User: A tryptophan on a helix sits amid the site where a nanobody is modelled against an RNA polymerase sigma factor from the Terrabacteria group.

The target sequence is: MGEEQPGSPASRDRVRFTTLWDDFGGRVFAYACRHVDHHTAQEVVSETFLVAWRRLPEVPDEALPWLLVVARNTMSNHRRTDRRRDALTEKMARIEQVAGSAPGADITVTDRAEVLAALAALTSTEREALLLTAWDGLSAAEAARVVGCSVPAMHVRLFRARRRMRTEAATESTTSTPLRVVPQPRSIR

The starting nanobody is: QVQLQESGGGLVQAGGSLRLSCTTSGRTSGIRALSWFRQAPGEEREFVGAIMLKFGPTYYADSVKGRFTISRDNAKNTFYLQMNSLKTEDTAVYYCAAAKKASFDFSPDDVDYWGQGTQVTVSS

Here is the predicted structure of the unmutated complex.
């Protein structure tokens, strides 16, 4: 009866791949759900991690940006389902986490619906730029690689996204609080 | 400490369908994949298909793609292999299996827990 030796190359590959799956399977799934329906997102995860398995020596220590590039390429091949009907429930859970640490921390976020409305007002390129950096934790350079744009272009997208998010939040806050009798937000930058 | 019990095997005509069930019990924390293998007389165990428990993606051997489908009923702790368009070469003992490690080489050596097996015979 054959037995794999501990510490063998095959055993180390299985341990490393299991770690990638545990750490990033959910992150890749959430990313895919922003772009395709739930069923297609499961296929994207399956294909992404199959590529990672076959090319395991090429997966860098900072694996998430690499995995997201593979996932985006996989979704391009699927073209059948576009962002026409997003899985908003899964997006909302991720967006709430991002909104809690958002770049405009001095704005007041009154509820989930206001954050989602502000994100919906962005262009798709601005929204993706913001989510990759704030939600997925990528640097601007890493996000640029995932979407296939230059680093300066990514900075422009992020600037526009952040400005538009502040404008949408200010507009909703102004509309919803014309008569203020409670302590006002004190943050001035 | 995981127990797996297959059911649903039997004799079926070529072109027919059969559904196998695998009931899981015991401590299933740490299980990352549930899978089906099969073994024809005189051959090694062969991978048929798997479901990765987190998020539910499935993967199938090329020989069964499009004919076999894996599904789960979490309320009953049961997963299924729906086998359609059966061929005589599908004749084998079918085993359900559980693995703690994730991998896509699907070797029998990566399986941590095996069921007892159920015979599927496809007649011409």
């Amino acid at each position: 009866m054959g037995e794999e030796q501990p510490g063998s190359p095959a055993s180390r590959d299985r341990v490393r791949f299991t770690t990638l799956w545990d750490d990033f399977g959910g992150r890749v799934f959430a990313y895919a759900c922003r772009h395709v329906d739930h069923h297609t997102a499961q296929e994207v995860v399956s294909e992404t991690f199959l590529v990672a398995w076959r090319r395991l020596p090429e997966v860098p220590d900072e694996a998430l940006p690499w995995l997201l590039v593979v996932a985006r390429n996989t979704m391009s091949n699927h073209r059948r389902t576009d962002r026409r009907r997003d899985a908003l429930t899964e997006k909302m859970a991720r967006i709430e986490q991002v909104a809690g640490s958002a770049p405009g921390a001095d704005i007041t976020v009154t509820d989930r619906a206001e954050v989602l409305a502000a994100l919906a007002a962005l262009t798709s390129t601005e929204r993706e730029a913001l989510l990759l950096t704030a939600w997925d934790g990528l640097s601007a350079a890493e996000a640029a690689r995932v979407v296939g744009c230059s680093v300066p272009a990514m900075h422009v997208r992020l600037f526009r996204a952040r400005r538009r998010m502040r404008t949408e939040a200010a507009t909703e806050s102004t509309t919803s609080t014309p008569l203020r009798v409670v302590p006002q937000p004190r943050s001035i930058r | 400490q995981v127990q797996l019990q297959e059911s649903g095997g039997g004799l079926v005509q070529a072109g027919g369908s059969l559904r196998l069930s695998c009931t899981t019990s015991g401590r299933t924390s740490g299980i990352r994949a549930l899978s089906w293998f099969r073994q024809a007389p005189g051959e090694e165990r062969e991978f048929v298909g798997a479901i990765m428990l987190k998020f539910g993606p499935t993967y199938y051997a090329d020989s069964v793609k499009g004919r076999f489908t894996i599904s789960r009923d979490n309320a009953k702790n049961t997963f299924y292999l729906q086998m359609n368009s059966l061929k005589t070469e599908d004749t084998a003992v079918y085993y359900c299996a559980a693995a703690k490690k994730a991998s896509f080489d699907f070797s029998p050596d990566d399986v941590d827990y095996w069921g007892q097996g159920t015979q599927v015979t496809v007649s011409s």

What surrounds that tryptophan?

Advisor: It is target Trp21, and nanobody Met52 and Pro57 in CDR2 and Ala102 in CDR3 lie against it. Numbering runs sequentially along each chain, with no antibody scheme. All structures and outcomes here come from computational prediction, not measurement. Each variant is compared with the reference, the best design so far.

User: Nanobody Lys54 in CDR2 has no steady target contact. How is predicted binding affected by Lys54 to Val?

Advisor: Negatively, and the variant has no reliable pose. No lost contact explains this; valine's branched side chain may suit the loop poorly.

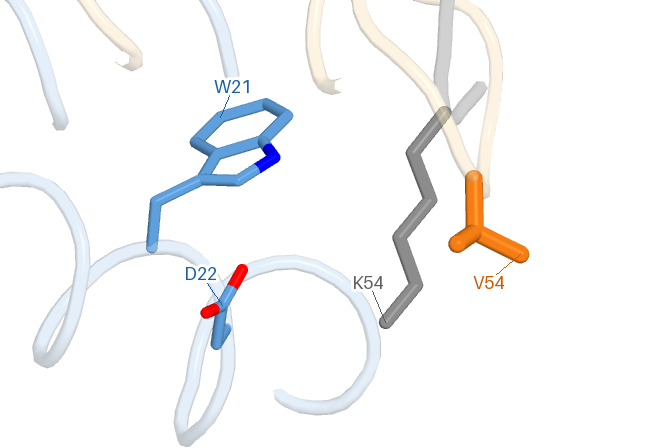
Lys54 to Val near target Trp21 and Asp22, with the old side chain gray, the new one orange and target residues blue. Dashes in these pictures mark polar contacts in a single prediction; the discussion ignores those that don't recur across predictions.

User: Ser107 in CDR3 only grazes target Arg14. Is the Ser107 to Gly variant a stronger or weaker predicted binder than the reference?

Advisor: Neither, it is about on par. Glycine makes no steady contact, and nanobody Ser103 and Asp110 lose their packing against target Trp53 and Arg14, respectively. The serine seems dispensable, but the reference stays.

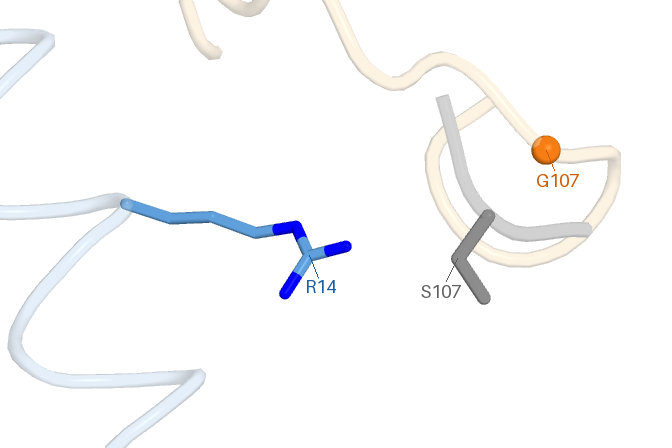
Ser107 to Gly beside target Arg14.

User: Arg32 in CDR1 rests on target Thr18 and forms a salt bridge with Asp22. Does Arg32 to Thr strengthen the modelled hold?

Advisor: No, predicted binding gets weaker, and the pose is uncertain. Threonine is uncharged and probably too short to reach the aspartate.

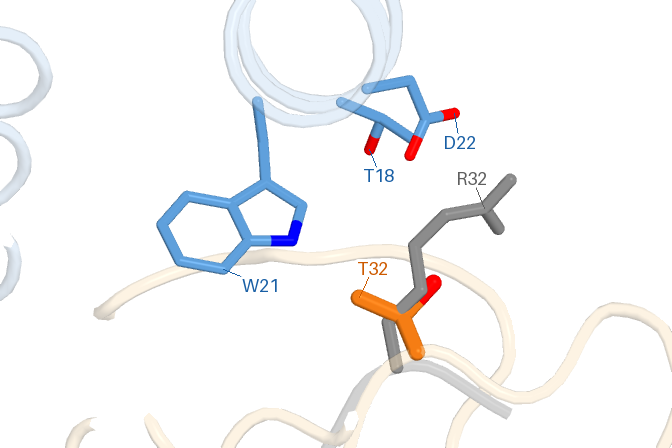
Arg32 to Thr with target Thr18, Trp21 and Asp22.

User: Phe55 in CDR2 covers target Gly25, Gly26 and Phe29, with a backbone hydrogen bond to Gln42. What does Phe55 to Ser do?

Advisor: It greatly weakens predicted binding, leaving no dependable pose. Glycines expose a flat stretch of helix that a ring can cover, and small, polar serine probably cannot.

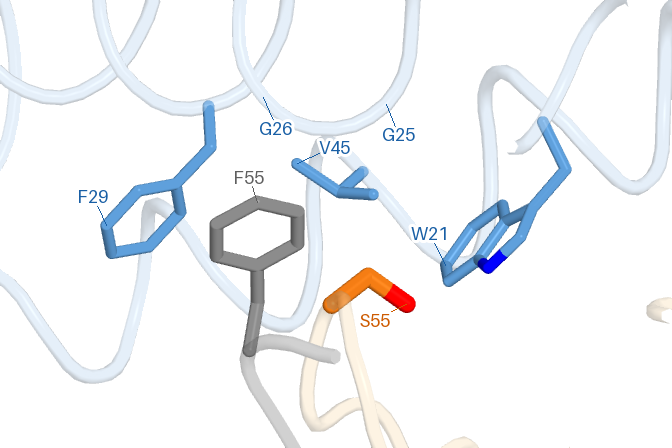
Phe55 to Ser, overlaid on the earlier design's pose, with target Trp21, Gly25, Gly26, Phe29 and Val45.

User: Back at nanobody Lys54, which lacks a steady partner, is Lys54 to Ile expected to bind more strongly or more weakly?

Advisor: More weakly, with no settled placement. Isoleucine and valine are both hydrophobic and branch near the backbone, so this position may prefer a flexible or charged side chain.

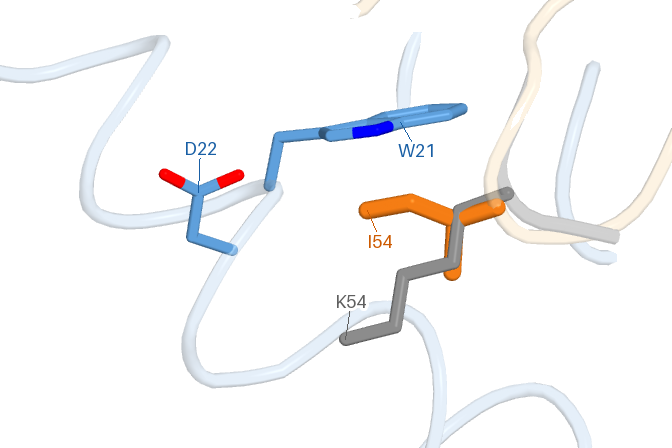
Lys54 to Ile near target Trp21 and Asp22.

User: Nanobody Met52 leans on target Trp21. Does Met52 to Val tighten the predicted grip?

Advisor: No, it loosens it, and no trustworthy pose emerges. Methionine's length and flexibility may let it reach the tryptophan ring where valine falls short.

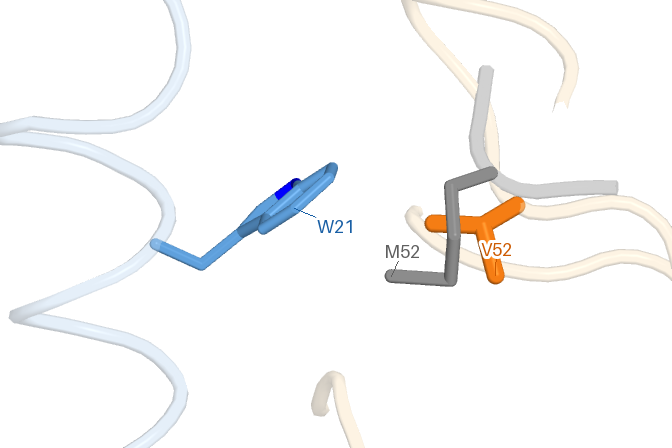
Met52 to Val beside target Trp21.

User: How does Arg32 to His affect binding, given the arginine's contacts with target Thr18 and Asp22?

Advisor: Hardly at all in the prediction, so the reference keeps arginine. Histidine touches both residues and hydrogen-bonds to Asp22, while nanobody Ala102 loses contact with target Trp21. A well-placed hydrogen bond can apparently replace the salt bridge.

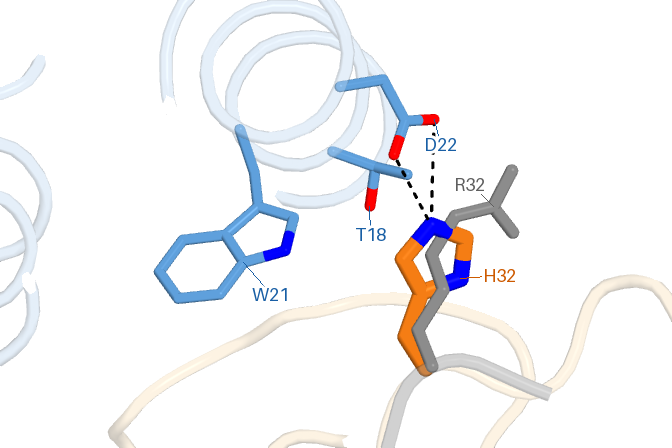
Arg32 to His with target Thr18, Trp21 and Asp22.

User: With those same contacts at stake, is Arg32 to Gln a stronger or weaker predicted binder?

Advisor: Weaker, and its placement is unresolved. Glutamine can also donate hydrogen bonds, so polarity alone seems insufficient. Arginine and histidine may present their donors better, or benefit from being able to carry positive charge.

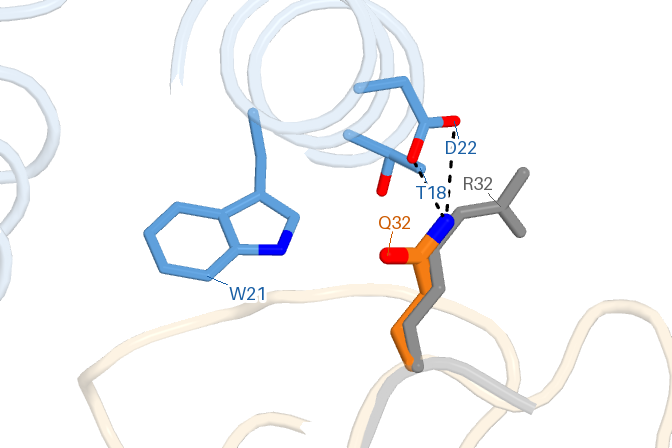
Arg32 to Gln with target Thr18, Trp21 and Asp22.

User: Asp110 in CDR3 lies against target Arg14 and forms a salt bridge with it. Does Asp110 to Val strengthen the hold?

Advisor: Yes, predicted binding strengthens, and this variant becomes the reference. Valine still touches Arg14, while nanobody Phe55 gains contact with target Trp21, and Ser103 with Arg14. Valine may suit the arginine's hydrocarbon stem, and nanobody Asp105 still pairs with its charge.

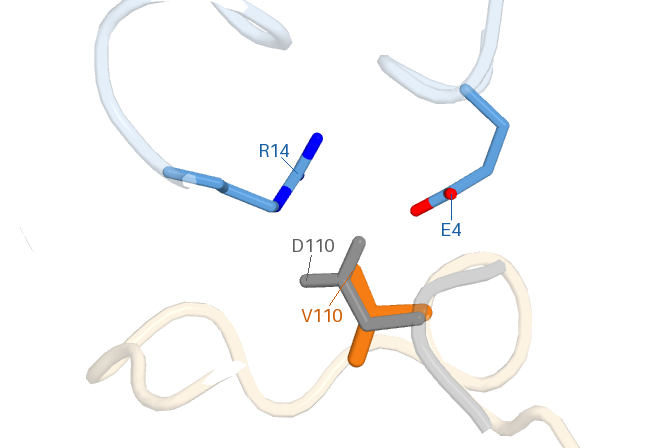
Asp110 to Val with target Glu4 and Arg14.

User: Nanobody Phe55 now meets target Trp21 as well as Gly25, Gly26, Phe29 and Gln42. How is computed binding affected by Phe55 to Arg?

Advisor: Very negatively, with no credible pose. Since both small serine and large arginine fare badly, the patch probably favors a flat, nonpolar surface over mere bulk.

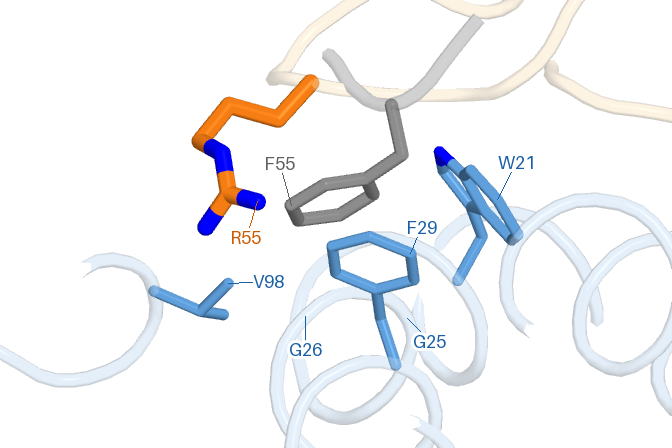
Phe55 to Arg with target Trp21, Gly25, Gly26, Phe29 and Val98.

User: Ser103 in CDR3 touches target Arg14 and Trp53. Is Ser103 to Gly predicted to be stronger or weaker than the reference?

Advisor: Neither, and serine stays. Glycine only brushes target Phe17 and Trp53, suggesting that the serine's packing adds little in this design.

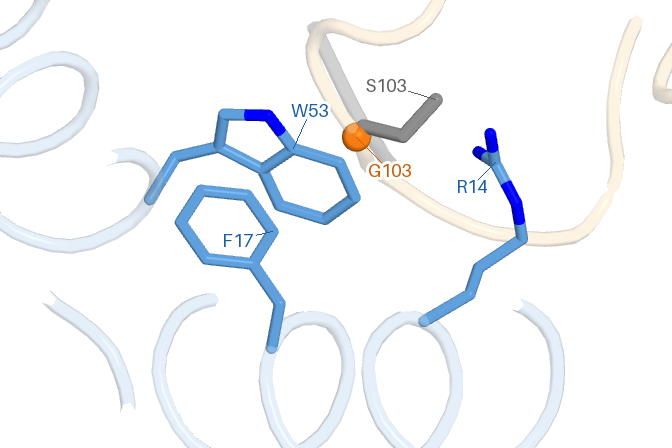
Ser103 to Gly with target Arg14, Phe17 and Trp53.

User: With Val110 in place, nanobody Arg32 still meets target Thr18 and Asp22. Does Arg32 to Thr strengthen binding here?

Advisor: No, predicted binding weakens. Threonine merely skims target Trp21, and nanobody Phe55 loses its contact with that ring. Losing the Thr18 and Asp22 contacts is the likely cost.

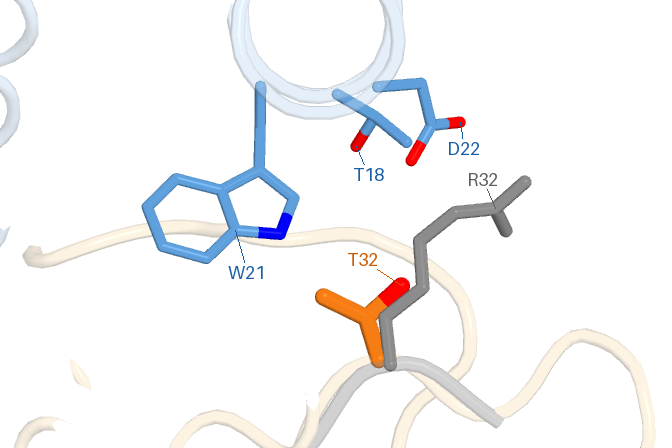
Arg32 to Thr in the Val110 design, with target Thr18, Trp21 and Asp22.

User: Ala102 in CDR3 sits against target Phe17 and Trp21, with a backbone hydrogen bond to Thr18. How does Ala102 to Ile affect predicted binding?

Advisor: Positively, so Ile102 joins Val110 in the reference. It keeps the same contacts, probably filling the space by the two rings more fully. Nanobody Thr58 gains a backbone hydrogen bond to target Ser46, and nanobody Lys101 trades contact with target Arg14 for a salt bridge with Glu4.

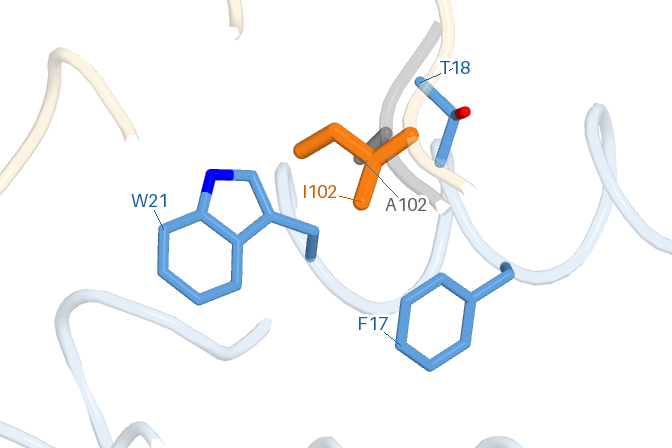
Ala102 to Ile with target Phe17, Thr18 and Trp21.

User: This reference also has Arg32 against target Thr18 and Asp22. Is its Arg32 to Thr variant stronger or weaker?

Advisor: Far weaker, by prediction. Threonine again only grazes target Trp21, and the bridge from nanobody Lys101 to target Glu4 disappears. The CDR3 gains apparently cannot replace the CDR1 contacts.

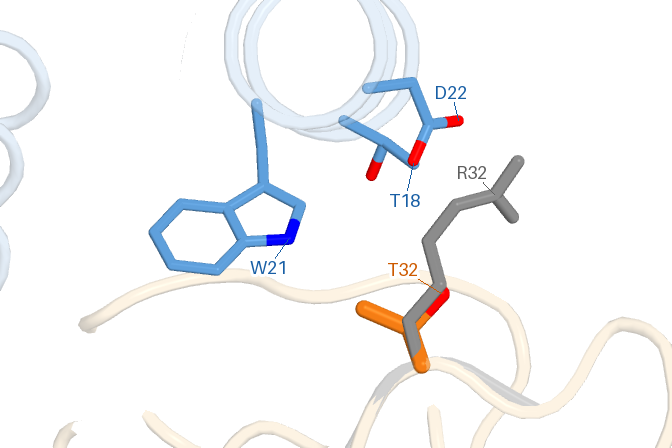
Arg32 to Thr in the design carrying Ile102 and Val110, with target Thr18, Trp21 and Asp22.

User: Phe104 in CDR3 nestles among target Phe17, Phe49, Leu50 and Trp53. Does Phe104 to Arg improve the hold?

Advisor: No, predicted binding falls sharply, and the nanobody has no convincing placement. Burying a charge among those hydrophobic side chains is probably costly.

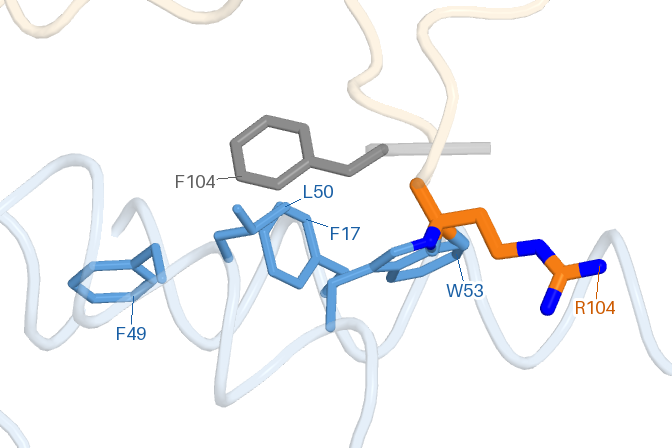
Phe104 to Arg with target Phe17, Phe49, Leu50 and Trp53.

User: Nanobody Ser103 still touches target Arg14 and Trp53. How is modelled binding affected by Ser103 to Met?

Advisor: Very negatively. Methionine touches the same pair and nanobody Tyr59 gains contact with target Leu50, but the links from nanobody Thr58 and Lys101 to target Ser46 and Glu4 are lost. Since glycine is tolerated, extra bulk here may shift the surrounding interface.

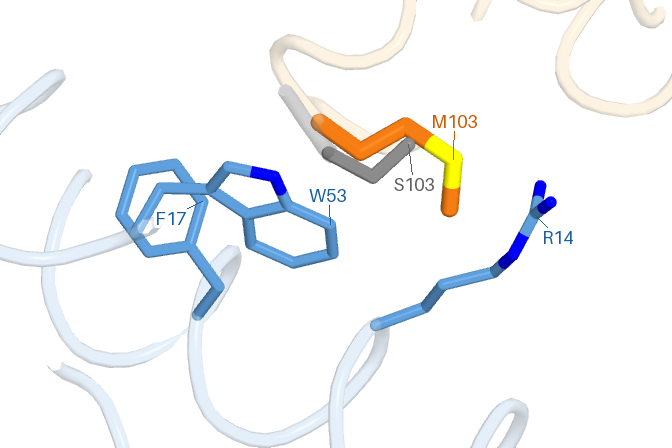
Ser103 to Met with target Arg14, Phe17 and Trp53.

User: Returning to the pocket of target Phe17, Phe49, Leu50 and Trp53, is Phe104 to Leu a stronger or weaker predicted binder?

Advisor: Stronger, and it becomes the reference. Leucine keeps those pocket contacts. Nanobody Pro57 gains contact with target Val45, Tyr59 hydrogen-bonds to the backbone of target Ser46, and Ser103 hydrogen-bonds to target Arg14, although Lys101 loses its salt bridge. A smaller hydrophobic side chain may let both loops settle closer.

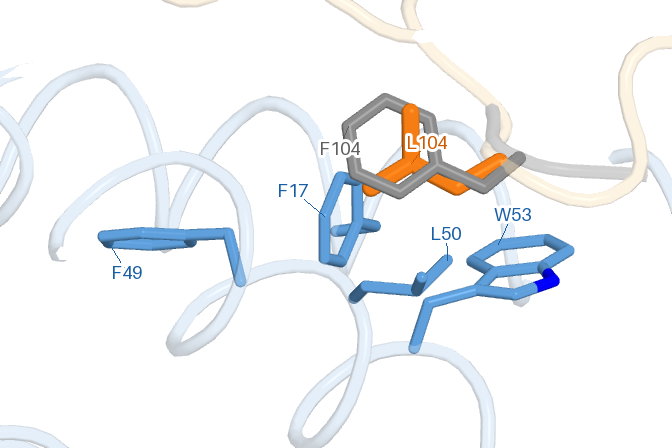
Phe104 to Leu with target Phe17, Phe49, Leu50 and Trp53.

User: Which design is best overall?

Advisor: The one combining Ala102 to Ile, Phe104 to Leu and Asp110 to Val. Its predicted binding is far better than the starting nanobody's, though confidence in the modelled interface is moderate.

Its sequence is: QVQLQESGGGLVQAGGSLRLSCTTSGRTSGIRALSWFRQAPGEEREFVGAIMLKFGPTYYADSVKGRFTISRDNAKNTFYLQMNSLKTEDTAVYYCAAAKKISLDFSPDVVDYWGQGTQVTVSS

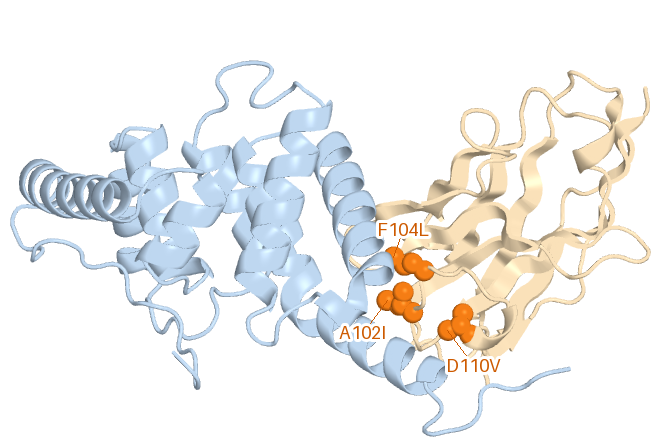
The final complex, with the target pale blue, the nanobody pale orange and side chains that differ from the start as orange spheres.

User: What does this target want from a binder?

Advisor: The predictions favor a hydrophobic center: nanobody Ile102 against target Phe17 and Trp21, Leu104 in the pocket lined by target Phe49 and Trp53, Met52 reaching target Trp21, and the Phe55 ring over the target's glycines. Around it, they favor arginine or histidine at nanobody position 32 to engage target Asp22, a small residue at 103, and nonpolar Val110 beside target Arg14, whose charge nanobody Asp105 meets.

They disfavor arginine at nanobody positions 55 and 104, serine at 55, valine at 52, threonine or glutamine at 32, and methionine's bulk at 103. Branched hydrophobic replacements for nanobody Lys54 also fare worse, even though that lysine has no steady contact with the target.